# Interface edits in a nanobody designed against a VapC family toxin

The target was a type II toxin-antitoxin system VapC family toxin from Gammaproteobacteria.

Target sequence: MTKVFLLDTHTFLWMVSDDVRLKAAEKHIMNAEQLYLSMASWWEIAIKINIGKSSYDYAELLTIAKKMHLDFLPITPQHGQTLLTLPFIHRDPFDRMLVAQAISEQIPLLTHDQTLTSYSSFVILF

Starting nanobody, numbered sequentially along the chain: QVQLVESGGGLVQAEGSLRLSCLVSGDTKNALHLGWYRQAPGKQREFVARINIVDRADYADSVRGRFTISKDNSKKTLYLQMGSLQPEDTAVYYCRLSFWRSYWGQGTQVTVSS

Predicted complex (target, then binder):
């Protein structure tokens, strides 16, 4: 059975740093055929680097993402339409776009953030 | 499938040096991190050093400045150069490859005598 996941921003960064918190996600990740990283996550990372809230090197992260064979998931108008249907559970615009993309593309979103599980069954908590 | 085989362990006197090797075989296209861990008798396995796919290295504080991790991609081999060895460095040393899942070697014994 083909397995595809959309990563949230923290999950991607934990993969980069080999963070112990990924252990709970191993059962999902080890059988995945494809992992996506949203352009929303990428923009969030770039913004945090630019404003000094992240110490990651942008060029290094891009090289790592390419070597991980991640596909970047672009944002489309359909994702925007789906976003309009989401309740206001919280206000993080990047997370809300990730949920909208997961619903619209029918790709499970893999996250450690329990708050996101209230949005959709496409959100998979680890 | 990935296999990891450690070598280079042995008995060494305090302040001595050893170089550990880990031969990596199989499909490693998804490998992101290569590293060394160690486990002394009666203790939990602990992190020693790791090197990522862009050659950035990270070390446990207890070995920083004494140990150096490196890799040779053409030989598919991970190395740990261990210097200024102390009896507290006595342990079984394990090679680890991780990304999608963790792969471990069987370990190589390092014994540092005083």
């Amino acid at each position: 059975m083909t397995k595809v996941f959309l990563l949230d921003t923290h999950t991607f960064l934990w993969m980069v740093s080999d963070d112990v918190r990924l252990k709970a996600a191993e059962k999902h990740i080890m059988n995945a055929e494809q992992l996506y990283l949203s352009m929303a996550s990428w923009w969030e990372i770039a913004i945090k680097i630019n404003i000094g809230k992240s110490s990651y090197d942008y060029a290094e992260l891009l090289t790592i993402a390419k070597k991980m064979h991640l596909d970047f998931l672009p944002i489309t108008p359909q994702h925007g339409q789906t976003l309009l249907t989401l309740p206001f559970i919280h206000r993080d615009p990047f997370d809300r776009m990730l949920v909208a993309q997961a619903i619209s593309e029918q790709i499970p979103l893999l996250t450690h953030d329990q708050t996101l599980t209230s949005y959709s069954s496409f959100v998979i908590l680890f | 499938q990935v296999q990891l085989v450690e070598s280079g362990g042995g008995l060494v006197q305090a302040e001595g040096s050893l170089r550990l090797s880990c031969l990596v075989s199989g499909d490693t296209k998804n490998a992101l991190h290569l590293g060394w861990y160690r486990q002394a008798p009666g203790k939990q396995r602990e992190f020693v050093a790791r090197i990522n796919i862009v050659d950035r290295a990270d070390y446990a504080d207890s070995v920083r400045g004494r140990f150096t991790i490196s890799k040779d991609n053409s030989k598919k081999t991970l190395y740990l150069q261990m210097g200024s060895l102390q009896p507290e460095d006595t342990a079984v040393y394990y090679c680890r490859l991780s990304f999608w899942r963790s792969y471990w070697g069987q370990g190589t014994q390092v014994t540092v005598s005083s």

All structures and binding outcomes are computational predictions, with no experimental support.

## Round 1: Arg96Gln

Arg96Gln, in the binder's CDR3, was predicted to diminish binding. The arginine had formed a salt bridge with Asp18 in a target loop, and the variant could not be placed reliably. Glutamine is shorter and neutral, so the likely cost was the charge pairing.

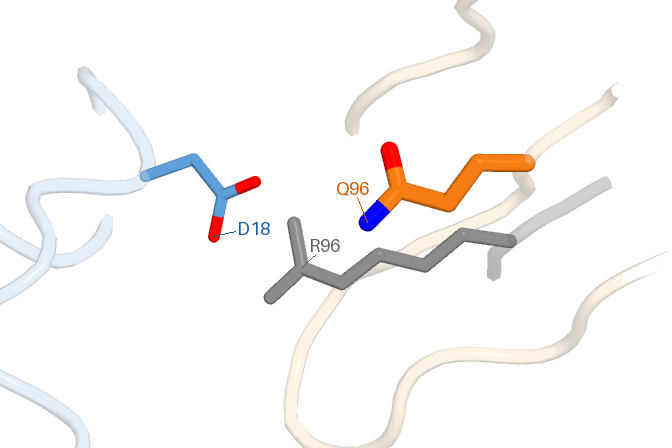
Arg96Gln beside target Asp18, with the old side chain in gray, the new one in orange and target residues in blue. Dashes in these pictures mark polar contacts in a single prediction; a bond that most other predictions lack is treated as absent in the text.

## Round 2: Trp100Phe

Trp100Phe in CDR3 was computed to be unfavorable. The parent's indole lay against target Ile29 and Leu35, whereas the variant's binding mode was uncertain. Phenylalanine remains aromatic but offers less surface and no ring NH, suggesting that aromatic character alone was insufficient.

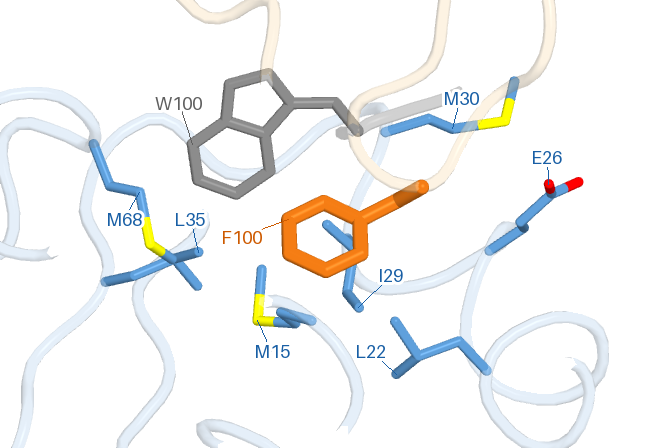
Trp100Phe, overlaid on the parent's pose, near target Ile29, Met30 and Leu35.

## Round 3: His33Val

With His33Val in CDR1, predicted affinity decreased. The histidine had hydrogen-bonded to the backbone of target Met15, Val16 and Asp18 and rested against Ser17 and Asp18. No dependable complex emerged with valine, whose nonpolar side chain probably could not satisfy the backbone groups at this helix end.

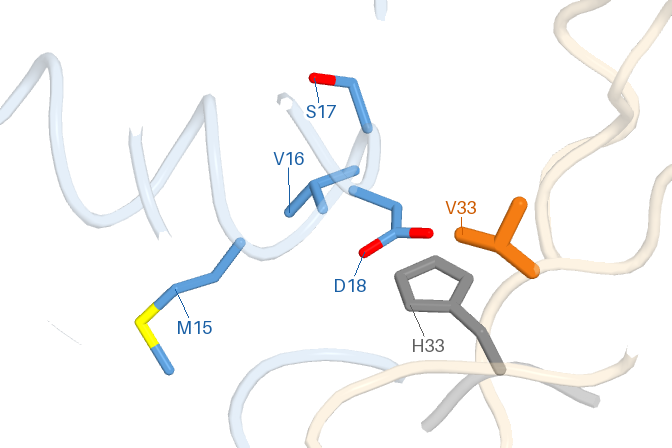
His33Val with target Met15, Val16, Ser17 and Asp18.

## Round 4: Leu32Ala + Ser98Pro

The calculation disfavored Leu32Ala + Ser98Pro. In the parent, CDR1 Leu32 contacted target Met68 and CDR3 Ser98 hydrogen-bonded to target Asp18; the variant's placement was unresolved. Alanine removes hydrophobic surface, while proline lacks a hydrogen-bond donor and constrains the loop. Either could have been responsible.

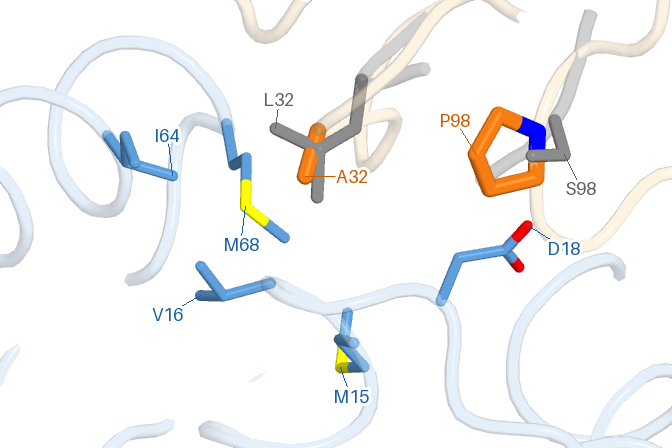
Leu32Ala + Ser98Pro near target Met15, Asp18 and Met68.

## Round 5: Arg56Gly + Phe99Leu

Arg56Gly + Phe99Leu was predicted to diminish binding. CDR2 Arg56 had made a salt bridge with target Glu60, and CDR3 Phe99 had packed against target Met15 and Met68. The variant, which yielded no trustworthy model, lacked both the charge and a ring suited to methionine packing. Their effects could not be separated.

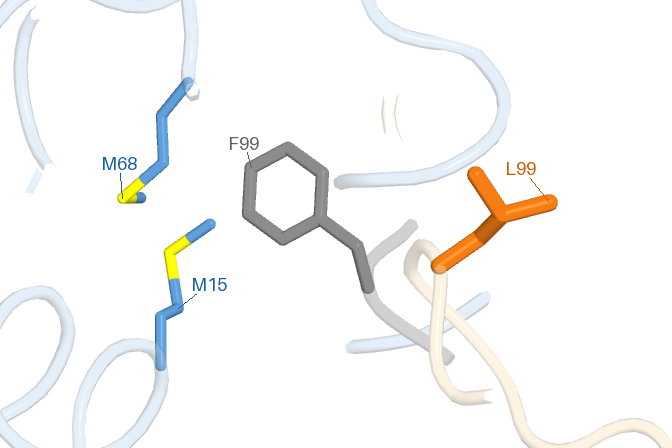
Phe99Leu with target Met15 and Met68.

## Round 6: Trp100Leu

Predicted affinity decreased with Trp100Leu, and the binder's orientation was left in doubt. Leucine is chemically similar to target Ile29 and Leu35, but much smaller than the tryptophan that covered them. Together with round 2, this suggested a need for the broad indole.

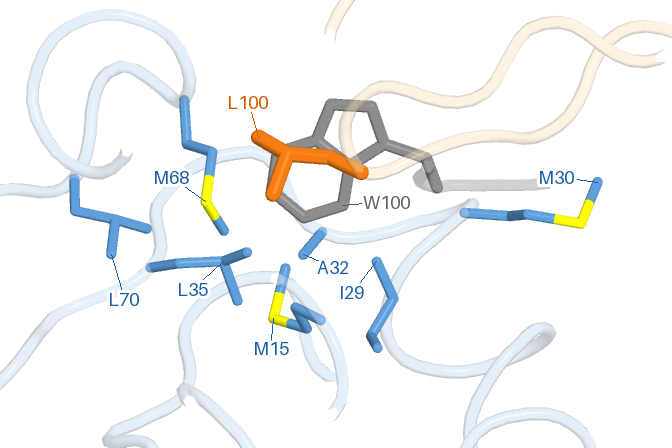
Trp100Leu among target residues including Ile29, Leu35 and Leu70.

## Round 7: Ser102Gly

Ser102Gly in CDR3 was disfavored by the calculation, and no convincing complex was obtained. The serine had only grazed target Glu26, so its contacts did little to explain the result. Glycine may have made the loop too flexible, or removed a useful hydroxyl near the carboxylate.

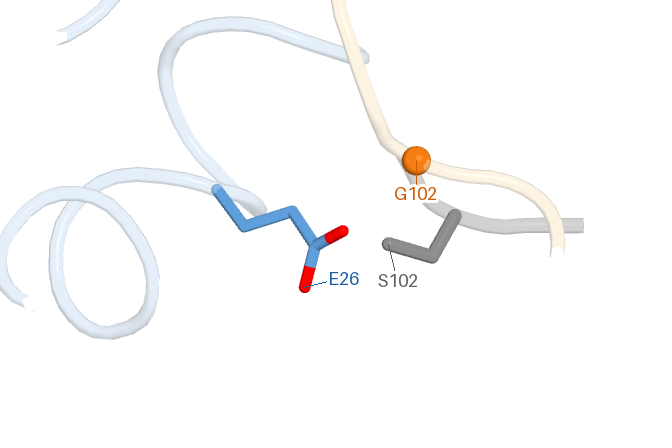
Ser102Gly beside target Glu26.

## Round 8: Asn52Thr

Asn52Thr in CDR2 was computed to be unfavorable. The asparagine had made only marginal contact with target Glu60 and Ile64, which hardly accounted for the variant's uncertain placement. A β-branched side chain might have disturbed the loop that presents binder Ile53, Val54 and Arg56.

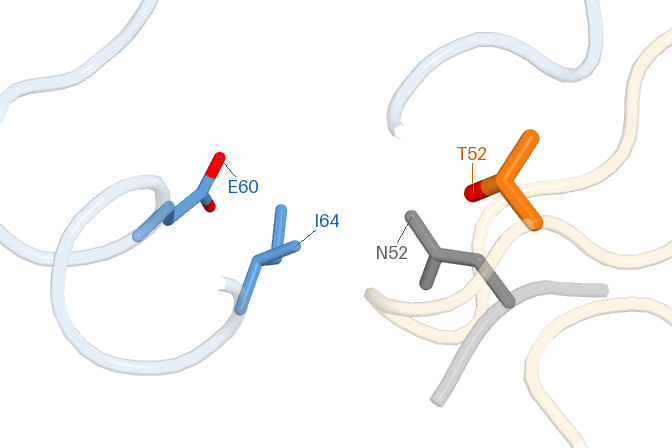
Asn52Thr near target Glu60 and Ile64.

## Round 9: Phe99Tyr

Phe99Tyr was predicted to boost binding, and this variant became the parent. The ring kept its packing against target Met15 and Met68, and the residue gained a hydrogen bond to the Met68 backbone. Tyrosine's hydroxyl plausibly added a polar anchor without sacrificing hydrophobic contact. Nearby, binder Trp100 gained contact with target Met30, and binder Ser102 formed a backbone hydrogen bond with target Glu26.

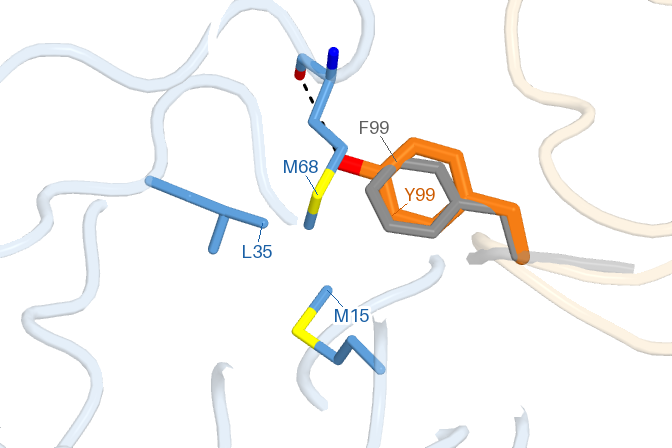
Phe99Tyr with target Met15, Leu35 and Met68.

## Round 10: Asn52Ile + Tyr99Lys

Predicted affinity decreased sharply with Asn52Ile + Tyr99Lys, which gave no reliable binding mode. Lysine replaced the ring and hydroxyl with a flexible, charged chain, probably a poor match for target Met15 and Met68. Isoleucine again put a β-branch at binder position 52, on the fringe of target Glu60 and Ile64, so both edits remained suspects.

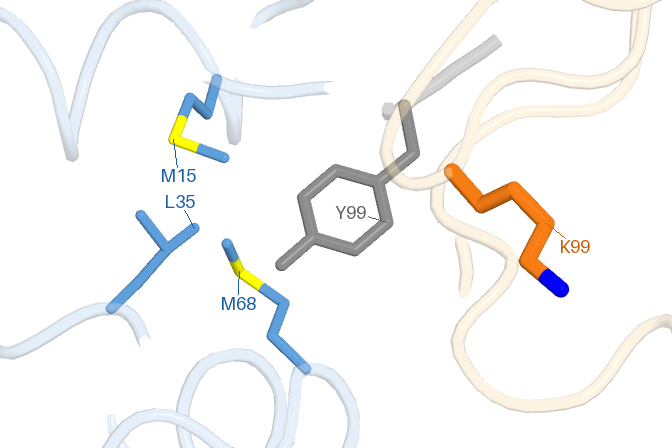
Tyr99Lys with target Met15, Leu35 and Met68.

## Round 11: Val54Tyr

Val54Tyr in CDR2 was strongly disfavored by the calculation. The compact valine had nestled against Glu60, Thr63, Ile64 and Lys67 on one face of a target helix. The variant could not be positioned with confidence, perhaps because this close fit left no room for an aromatic ring.

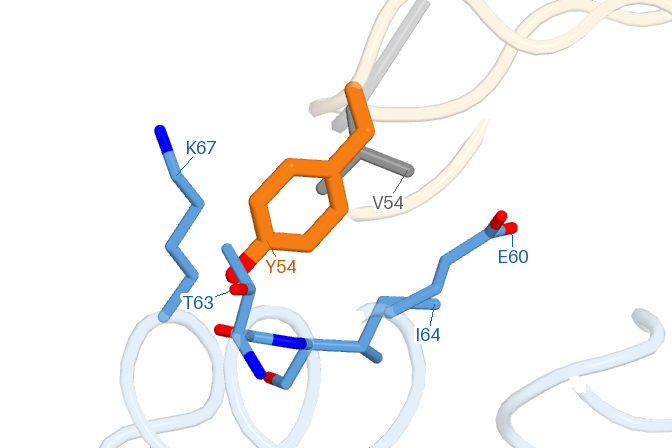
Val54Tyr, overlaid on the parent's pose, with target Glu60, Thr63, Ile64 and Lys67.

## Round 12: Asn30Tyr

With Asn30Tyr in CDR1, predicted affinity increased, and the edit was carried forward. The asparagine had no consistent partner, whereas tyrosine packed against His69 in a target loop, probably extending the interface through its larger, flat surface. Binder Lys29 also gained packing and a backbone hydrogen bond with His69, and binder Trp100 gained a hydrogen bond to the target Ile29 backbone.

The improvement came despite the loss of three binder contacts: the Ser98 hydrogen bond to target Asp18, Trp100 packing on target Met30, and the Ser102 backbone hydrogen bond to target Glu26.

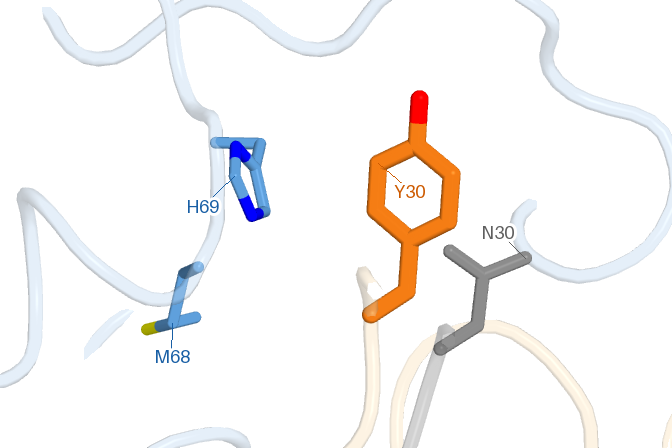
Asn30Tyr beside target Met68 and His69.

## Round 13: Lys29Ala + Leu32Tyr

Lys29Ala + Leu32Tyr was computed to be highly unfavorable. These CDR1 residues had engaged target His69 and target Ile64 and Met68, respectively, and the variant's geometry was unresolved. Alanine could retain a backbone hydrogen bond but little of lysine's packing, while tyrosine may have crowded the helix. Neither edit was tested alone.

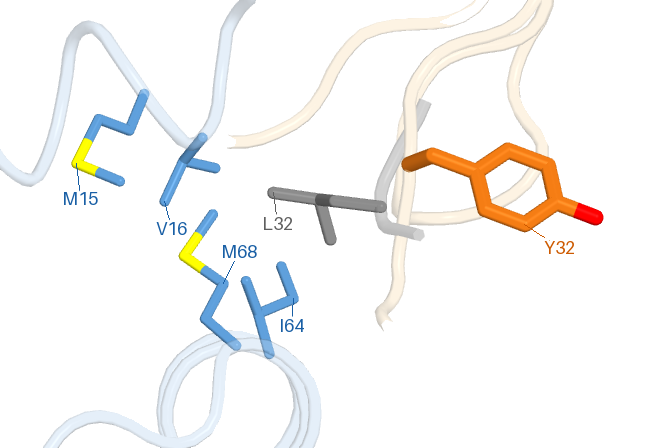
Leu32Tyr with target Met15, Val16, Ile64 and Met68.

## Round 14: Arg101Gln

Arg101Gln in CDR3 left predicted affinity essentially unchanged, and the parent was retained. Like arginine, glutamine packed against target Met30 and hydrogen-bonded to its backbone. The positive charge therefore appeared dispensable here.

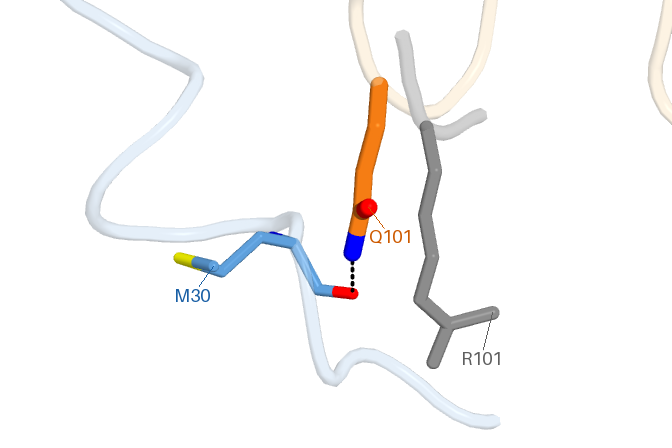
Arg101Gln beside target Met30.

## Round 15: His33Asn + Arg50Tyr

His33Asn + Arg50Tyr was predicted to diminish binding greatly. Binder His33 had hydrogen-bonded to the backbone of target Met15 and Val16 and contacted Ser17 and Asp18, while CDR2 Arg50 had formed a salt bridge with Asp18. No credible complex was found for the variant. Asparagine may not have reproduced the imidazole's geometry, and tyrosine cannot supply the positive charge, but their separate costs were unknown.

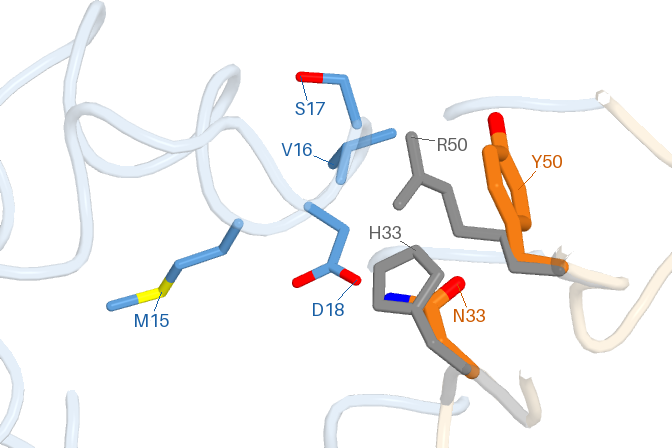
His33Asn + Arg50Tyr, overlaid on the parent's pose, with target Met15, Val16, Ser17 and Asp18.

## Round 16: Arg101Tyr + Ser102Thr

Arg101Tyr + Ser102Thr was favored by the calculation, and both edits were kept. Tyr101 preserved packing on target Met30 but lost the hydrogen bond to its backbone. Where serine had only brushed target Glu26, Thr102 hydrogen-bonded to it and packed against it. Binder Ser98 also regained its hydrogen bond to target Asp18, and binder Trp100 gained contact with target His69.

A ring suits methionine, and threonine combines a hydroxyl with extra packing surface, so either edit or both could explain the gain.

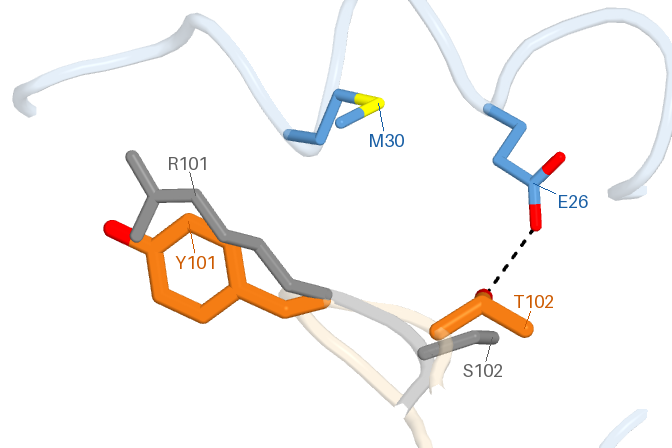
Arg101Tyr + Ser102Thr with target Glu26 and Met30.

## Round 17: Trp100Val

Predicted affinity decreased steeply with Trp100Val. In this parent, the tryptophan contacted target Ile29, Ala32, Gln34, Leu35 and His69 and hydrogen-bonded to the backbone of Ile29 and Ala32. Valine, which gave no dependable model, was presumably too small to span this site, consistent with the phenylalanine and leucine results.

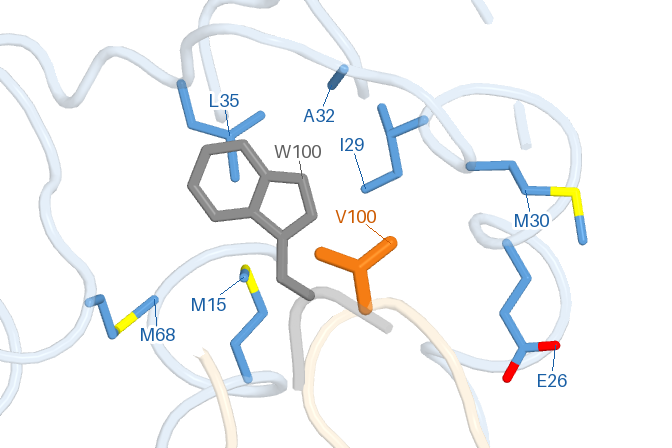
Trp100Val among target residues including Ile29, Ala32 and Leu35.

## Final design

The best design came from round 16 and carried Asn30Tyr + Phe99Tyr + Arg101Tyr + Ser102Thr. It was computed to be far more favorable than the starting nanobody, with a confidently modelled interface.

Final sequence: QVQLVESGGGLVQAEGSLRLSCLVSGDTKYALHLGWYRQAPGKQREFVARINIVDRADYADSVRGRFTISKDNSKKTLYLQMGSLQPEDTAVYYCRLSYWYTYWGQGTQVTVSS

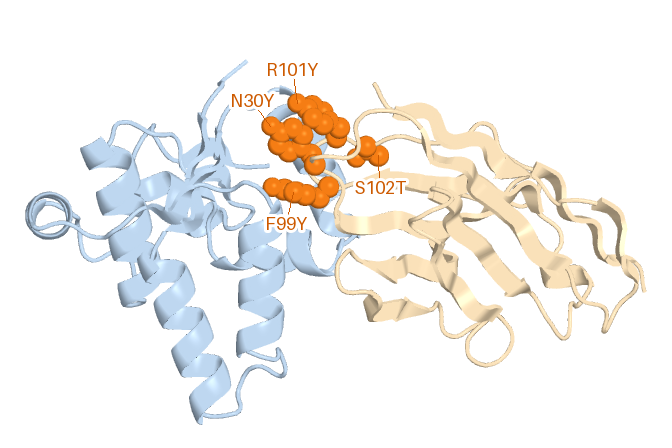
The final complex, with the target in pale blue, the binder in pale orange and side chains that differ from the start as orange spheres.

## What the target wants from a binder

The predictions favor large aromatics on the target's hydrophobic surface: binder Trp100 against Ile29 and Leu35, and binder Tyr99 against Met15 and Met68, both also hydrogen-bonding to target backbone. Around target Asp18, they favor binder His33, which engages the nearby backbone, and the positive charges of Arg96 and Arg50. Along the target helix from Glu60 to Met68, they favor compact Val54, with Leu32 and the Arg56 salt bridge retained. Evidence for binder Leu32, Arg50 and Arg56 came only from paired edits.

At the edges, the calculations favor binder Tyr30, alongside Lys29, against target His69, and the Tyr101 and Thr102 pair against target Met30 and Glu26. Binder position 101 appears tolerant and needs no charge. The predictions argue against shrinking binder Trp100, neutralizing Arg96, making His33 nonpolar, adding aromatic bulk at 54, β-branching at 52 or placing glycine at 102.